# Mutations in a minibinder against a TPM domain-containing protein

The target was a TPM domain-containing protein from Pseudomonadota.

Target sequence: MTVLRVLKHLLLPGWWGRRCFPAASLARIEAAIADSEARHGGELRFVVETALPLAYLRQGAAGSHERAVDLFAQLRVWDTEANTGILIYVLLADRRVEIVADRGIHAKVGEAAWQRLCRQMSDDFRQGNYESGALAALAEVTRLLETHVPPPADNPNELPDRPLLLD

Starting binder: SEEIERLREEAEERMEEANKTGRPLVGVLKEFDGPMTLFIRFPDDNDLYQFDYDEDNNLLSVVKIEGYIQ

Modelled complex:
């Protein structure tokens, strides 16, 4: 267990999340999600969390992954007809992004595409350009899904588009 | 190494077999200034495969974490 990591989660103020992702940024991200989902069969949720809850912090390095999986379940990202839900989870205290994807997405996208997405997104995030990083990630996800997960004829919006900020 | 490739193949084979029963989840964890980690999770039995990469995206290790962890 790393003392510095624990201190980051305990001391990072909740308003830090609102500074990194102000309401205007979240609104622009929501619009980008809506635009993206019109172009493919995938359904996207975007969640920002300032610091891990204590229970997940106790799990060490794996805690952020377990948090992302639990959020995937709690937000019903799995609740799509074609198994095409994706959660993008940003954890500011650990400076990490986790993407959790249902089987329908990974089977079509593959490991190399995830690596490219992560690289493009993290370039902005490491510089503190959080809105730009989120929009870049959404653009790359859109390109991948347009190629591999075409929209159904109906293309209903199965999940809410609004980003969630957990501070 | 041979064990890394064996576990990678096992995880992919299990993903193909899981089509009917449970939905595997894929998690891609990226530190802003660090390497990527890939997780393949099988919710029905909570088995987890963790793929760790280096900064150049070369696969360093694969670890299987079986079902029951408290």
């Amino acid at each position: 267990m790393t003392v510095l990591r624990v201190l980051k989660h305990l001391l990072l103020p909740g308003w830090w999340g609102r500074r990194c992702f102000p309401a205007a940024s979240l609104a622009r991200i929501e619009a980008a999600i809506a635009d993206s989902e019109a172009r493919h069969g995938g359904e996207l949720r975007f969640v920002v969390e300032t610091a891990l809850p204590l229970a997940y912090l106790r799990q060490g390095a794996a805690g952020s992954h377990e948090r992302a999986v639990d959020l995937f379940a709690q937000l019903r990202v799995w609740d799509t007809e074609a198994n095409t839900g994706i959660l993008i989870y940003v954890l500011l205290a650990d400076r990490r992004v986790e993407i959790v994807a249902d089987r329908g997405i990974h089977a079509k996208v593959g490991e190399a595409a995830w690596q490219r997405l992560c690289r493009q997104m993290s370039d902005d995030f490491r510089q503190g350009n959080y809105e730009s990083g989120a929009l870049a990630a959404l653009a790359e996800v859109t390109r991948l899904l347009e190629t591999h997960v075409p929209p159904p004829a109906d293309n209903p919006n199965e999940l809410p588009d609004r980003p969630l900020l957990l501070d | 190494s041979e064990e890394i490739e064996r576990l990678r193949e096992e995880a992919e084979e299990r993903m193909e077999e899981a089509n009917k029963t449970g939905r595997p989840l894929v998690g891609v964890l990226k530190e802003f200034d660090g390497p990527m980690t890939l997780f393949i999770r099988f919710p029905d039995d909570n088995d987890l495969y963790q793929f760790d990469y280096d900064e150049d995206n070369n696969l360093l290790s694969v670890v299987k974490i079986e079902g029951y962890i408290q």

All structures and outcomes below were computed rather than measured, so they remain unverified predictions.

## The first strand and the loops

The predicted affinity of the V28A variant came out far behind that of its parent, the starting binder. V28, on the binder's first strand, had made a backbone hydrogen bond with target I99 and rested against target W114. The alanine variant could not be placed reliably on the target. Alanine can make the same backbone bond, so the likely cause was lost hydrophobic bulk.

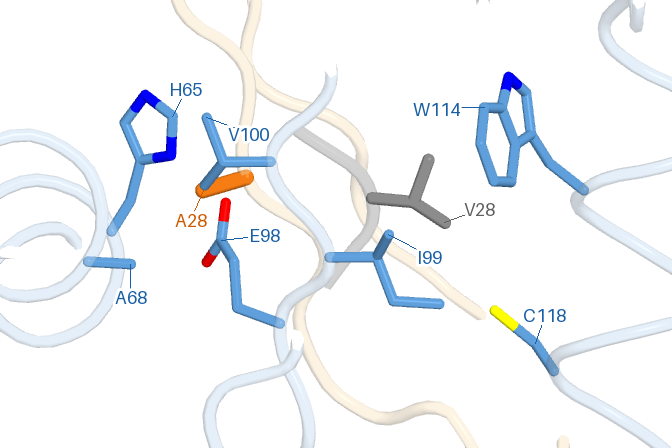
V28A overlaid on the parent's pose near target I99 and W114, with the old side chain gray, the new one orange and target residues blue. Each close-up shows one of several predicted models, with close polar atoms joined by dashes; the description keeps to bonds found in a majority of the models.

On the prediction, N57S would make binding no different. This binder loop residue lay against target Q115, and serine kept that contact while adding a hydrogen bond to it. Such a bond may be worth little where water competes for the same groups. The parent stayed unchanged.

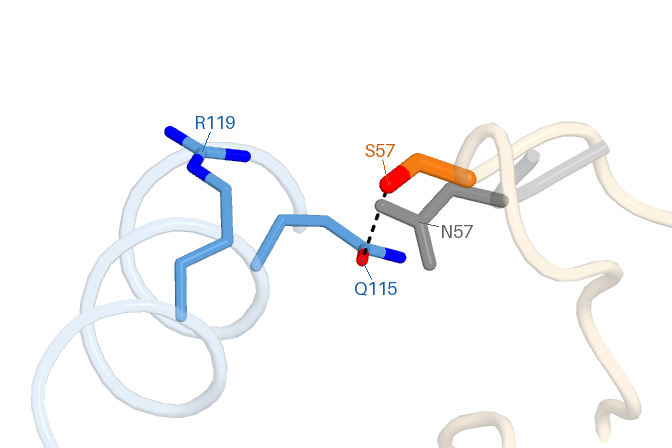
N57S beside target Q115 and R119.

The F32E variant was expected to bind far less tightly than the parent. In the loop after the first strand, F32 had bonded to the backbone of target R95 and nestled among target R95, R96, V97, F125, R126 and Y130. With glutamate, no dependable binding arrangement emerged. Despite its arginines, this site probably offered mainly nonpolar surface, a poor home for a partly buried carboxylate.

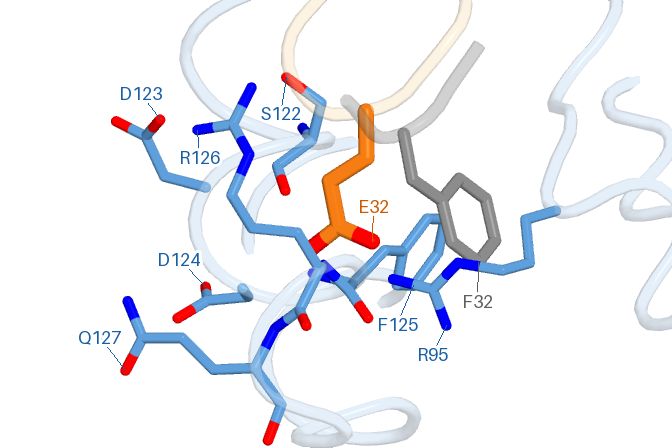
F32E overlaid on the parent's pose, with target R95, F125 and R126.

The modelled affinity of L29Q came out far ahead of the parent's. Leucine, on the first strand, had simply leaned on target R96 and E98. Glutamine preserved both contacts and added hydrogen bonds to target S64, E98 and the backbone of A61. Its amide can both donate and accept, so it probably satisfied polar groups that leucine had only covered. Other contacts shifted too, including loss of the salt bridge between binder R8 and target E111. This variant became the parent.

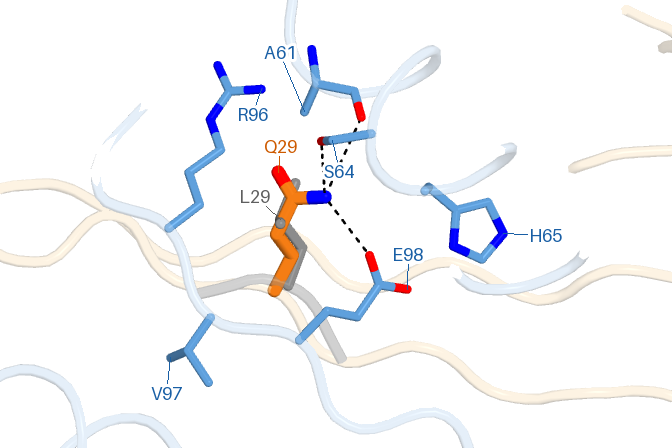
L29Q among target A61, S64, R96 and E98.

## The C-terminal tail, the loop at 32 and the third strand

Q70N was predicted to leave binding about the same. The binder's last residue had hydrogen bonded to target D70, whereas the shorter asparagine only grazed target R58. Binder Y68 also lost its hydrogen bond to target E66, which suggested that these polar tail contacts contributed little.

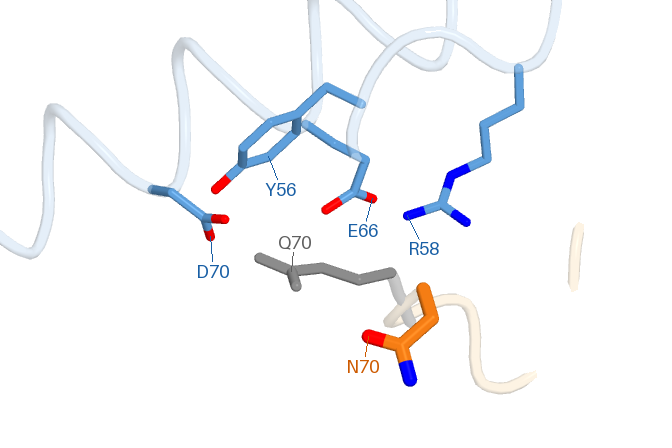
Q70N with target R58, E66 and D70.

The F32V variant was expected to bind as well as the parent. Valine retained the backbone bond to target R95 and contact with target R95, S122 and R126, but no longer reached R96 or F125. Binder D33 also lost its salt bridge to target R95. Unlike glutamate, a small hydrophobic side chain was apparently enough here.

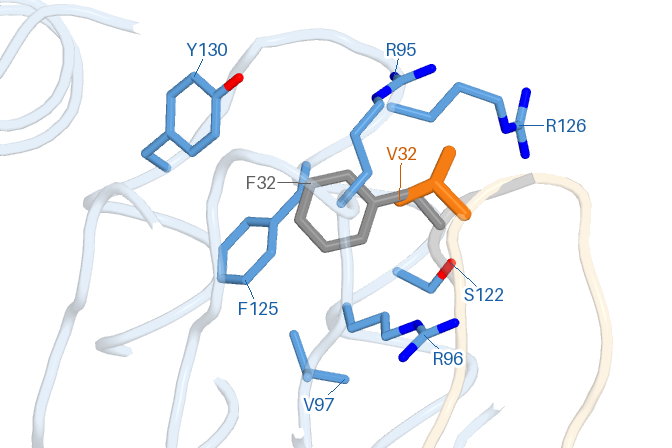
F32V near target R95, S122, F125 and R126.

In computed affinity, Q70H came out even with the parent. Histidine kept the hydrogen bond to target D70, added one to target Y56 and lay against both, while the bond from binder Y68 to target E66 again disappeared. A chain end is often mobile, which may be why neither losing nor gaining contacts here mattered.

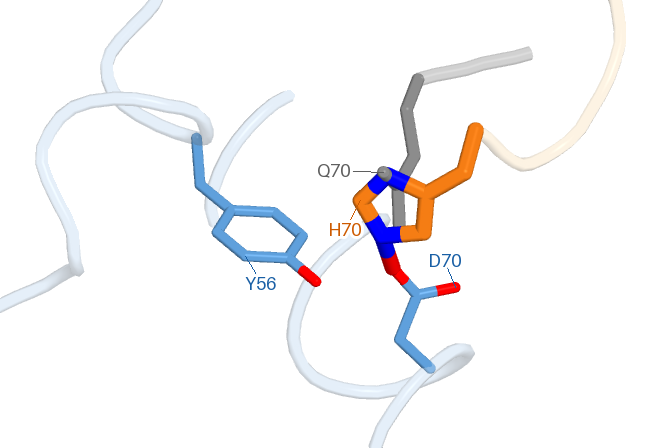
Q70H near target Y56 and D70, with the parent overlaid on the variant's pose.

According to the model, L48Q would make no real difference to binding. On the third strand, leucine's contact with target H65 became a hydrogen bond from glutamine. Binder R41 gained a salt bridge to target E66, but binder Q29 lost its bond to target A61, and binder F39 lost contact with target A61 and A62. These changes may have offset each other. The parent still carried only L29Q.

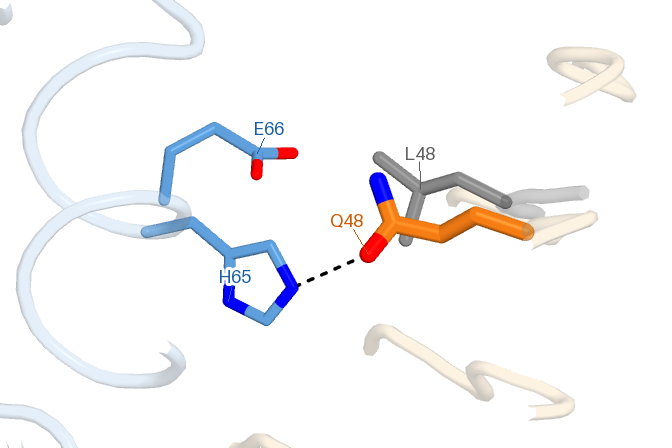
L48Q beside target H65 and E66.

The F32W variant was predicted to hold the target about as tightly as the parent. Tryptophan kept phenylalanine's contacts and extended to target L92 and Y130. With valine, phenylalanine and tryptophan all comparable, hydrophobic character seemed to matter more than size. F32 was retained.

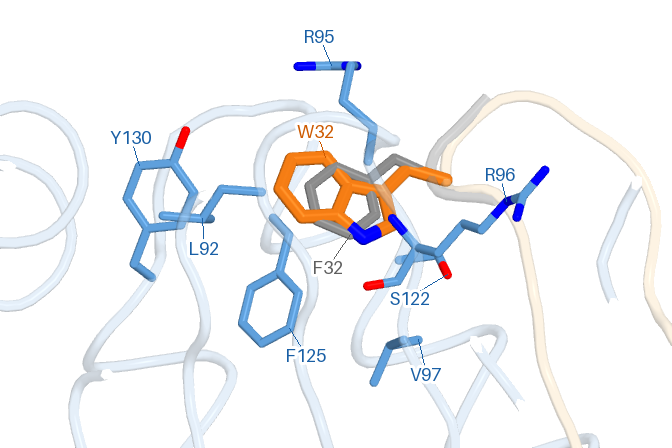
F32W among target L92, R95, F125 and Y130.

## The second strand and the neighbouring tail

Set against the parent, R41Y came out ahead in predicted affinity. Both side chains at this second-strand position touched target V69, so the visible change lay elsewhere. Binder Y68 traded its hydrogen bond to target E66 for one to the backbone of target A62, and settled against target A62 and H65. An uncharged ring may have suited the nonpolar target V69 better, or helped seat the tail. R41Y was carried forward with L29Q.

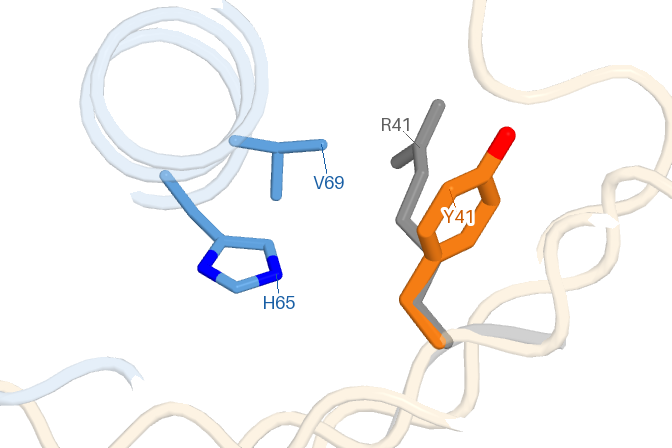
R41Y next to target H65 and V69.

I69V was computed to leave binding essentially unchanged. In the binder's tail, isoleucine had rested on target E66 and V69, while the shorter valine only brushed target E66. That packing appeared dispensable, and the parent kept isoleucine.

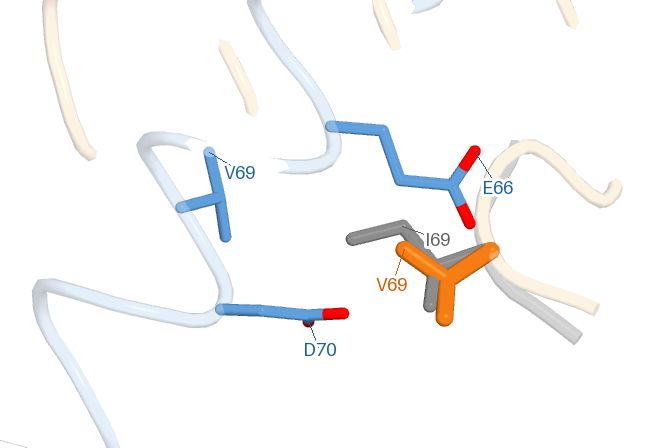
Binder I69V near target E66, V69 and D70.

## Along the first strand and its surroundings

The E31S variant was expected to match the parent's binding. Glutamate, at the end of the first strand, had lain alongside target R96 and formed a salt bridge with it. Serine made only glancing contact with target R95, R96 and S122. The ion pair may have barely repaid the cost of stripping water from its charges.

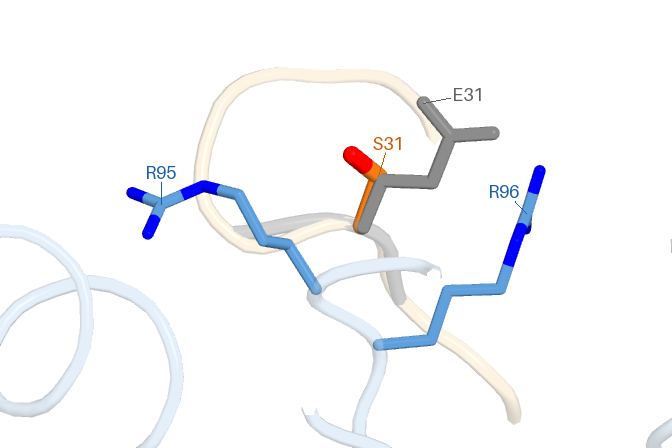
E31S beside target R95 and R96.

The predicted affinity of V26W came out level with the parent's. Tryptophan maintained the first strand's backbone bond to target A101 and its contact with target H106, adding a hydrogen bond to that histidine and contact with target R103. The contacts did not explain why these additions brought no benefit.

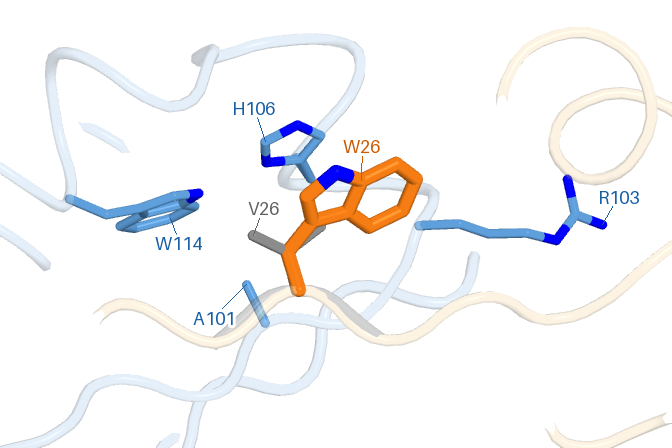
V26W with target A101, R103 and H106.

On the prediction, G22Q would neither strengthen nor weaken binding. This loop residue hydrogen bonded to target R103 through its own backbone, which glutamine did just as glycine had. Binder R23 picked up contacts with target W78 and N83, but the new side chain found no partner of its own.

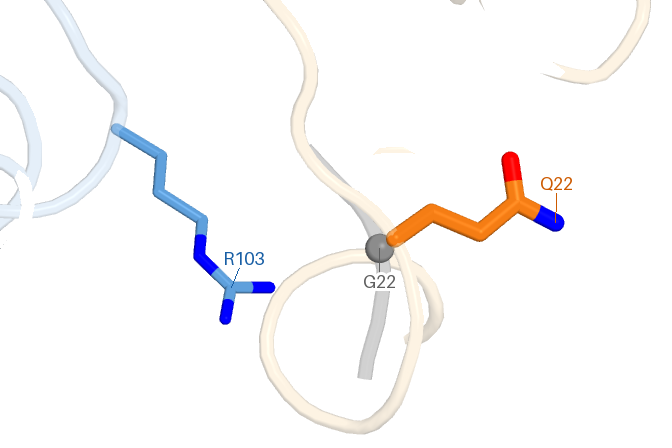
G22Q beside target R103.

The F39H variant was expected to bind about as well as the parent. On the second strand, phenylalanine had covered target A61, A62 and H65, and histidine gave up only A62. Binder Q29 gained a hydrogen bond to target R96, while binder E31 lost its packing against that arginine. A smaller, more polar ring seemed adequate. The parent remained L29Q/R41Y.

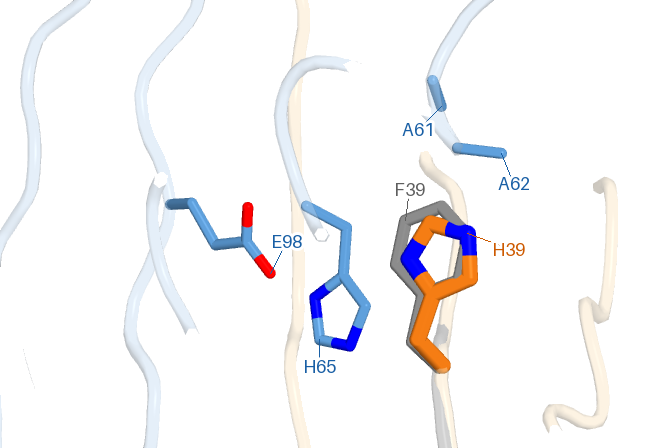
F39H against target A61, A62 and H65.

The computed affinity of P24Y came out far ahead of the parent's. Proline, in the loop leading into the first strand, had touched only target R103, whereas tyrosine lay against both R103 and H106. Binder R23 and L25 also gained contact with target W78, and binder R23 with target R103. An aromatic ring suits the flat faces of arginine and histidine, and removing proline may have let the loop settle closer, though this variant could not separate the two effects. The mutation was kept.

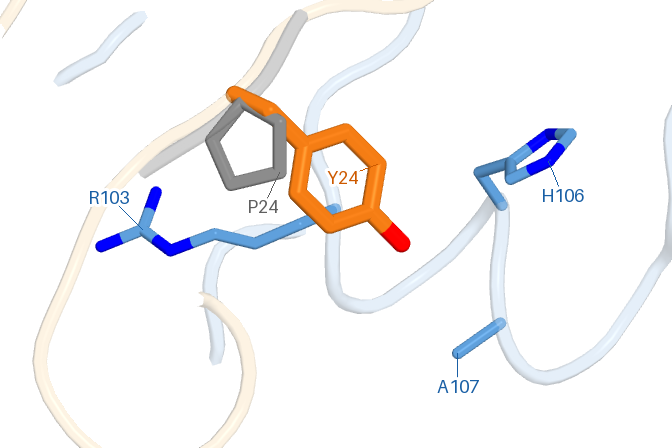
P24Y with target R103, H106 and A107.

## The interface as a whole

The best design was P24Y/L29Q/R41Y, with a confidently modelled interface and predicted binding far better than that of the starting binder.

Final binder: SEEIERLREEAEERMEEANKTGRYLVGVQKEFDGPMTLFIYFPDDNDLYQFDYDEDNNLLSVVKIEGYIQ

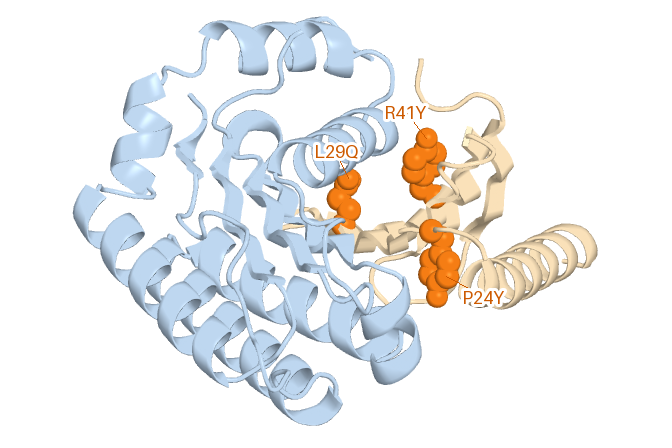
The final complex, with the target pale blue, the binder pale orange and the P24Y/L29Q/R41Y side chains as orange spheres.

The predictions favored a binder strand paired with the target's strand edge, with backbone bonds from binder residues 26, 28, 30 and 32 to target A101, I99, V97 and R95, respectively. Along it, they favored valine over alanine at 28, against target W114, and a hydrophobic side chain at 32, small or large. Position 29 did better with a polar amide able to bond to target A61, S64 and E98. Around the strand, tyrosine was preferred at 24, against target R103 and H106, and at 41, against target V69.

The changes to avoid, on these predictions, were shrinking binder V28 and putting an acid at 32, however inviting the nearby arginines looked. Binder positions 22, 26, 31, 39, 48, 57, 69 and 70 tolerated the mutations tried, and extra contacts there did not improve predicted binding.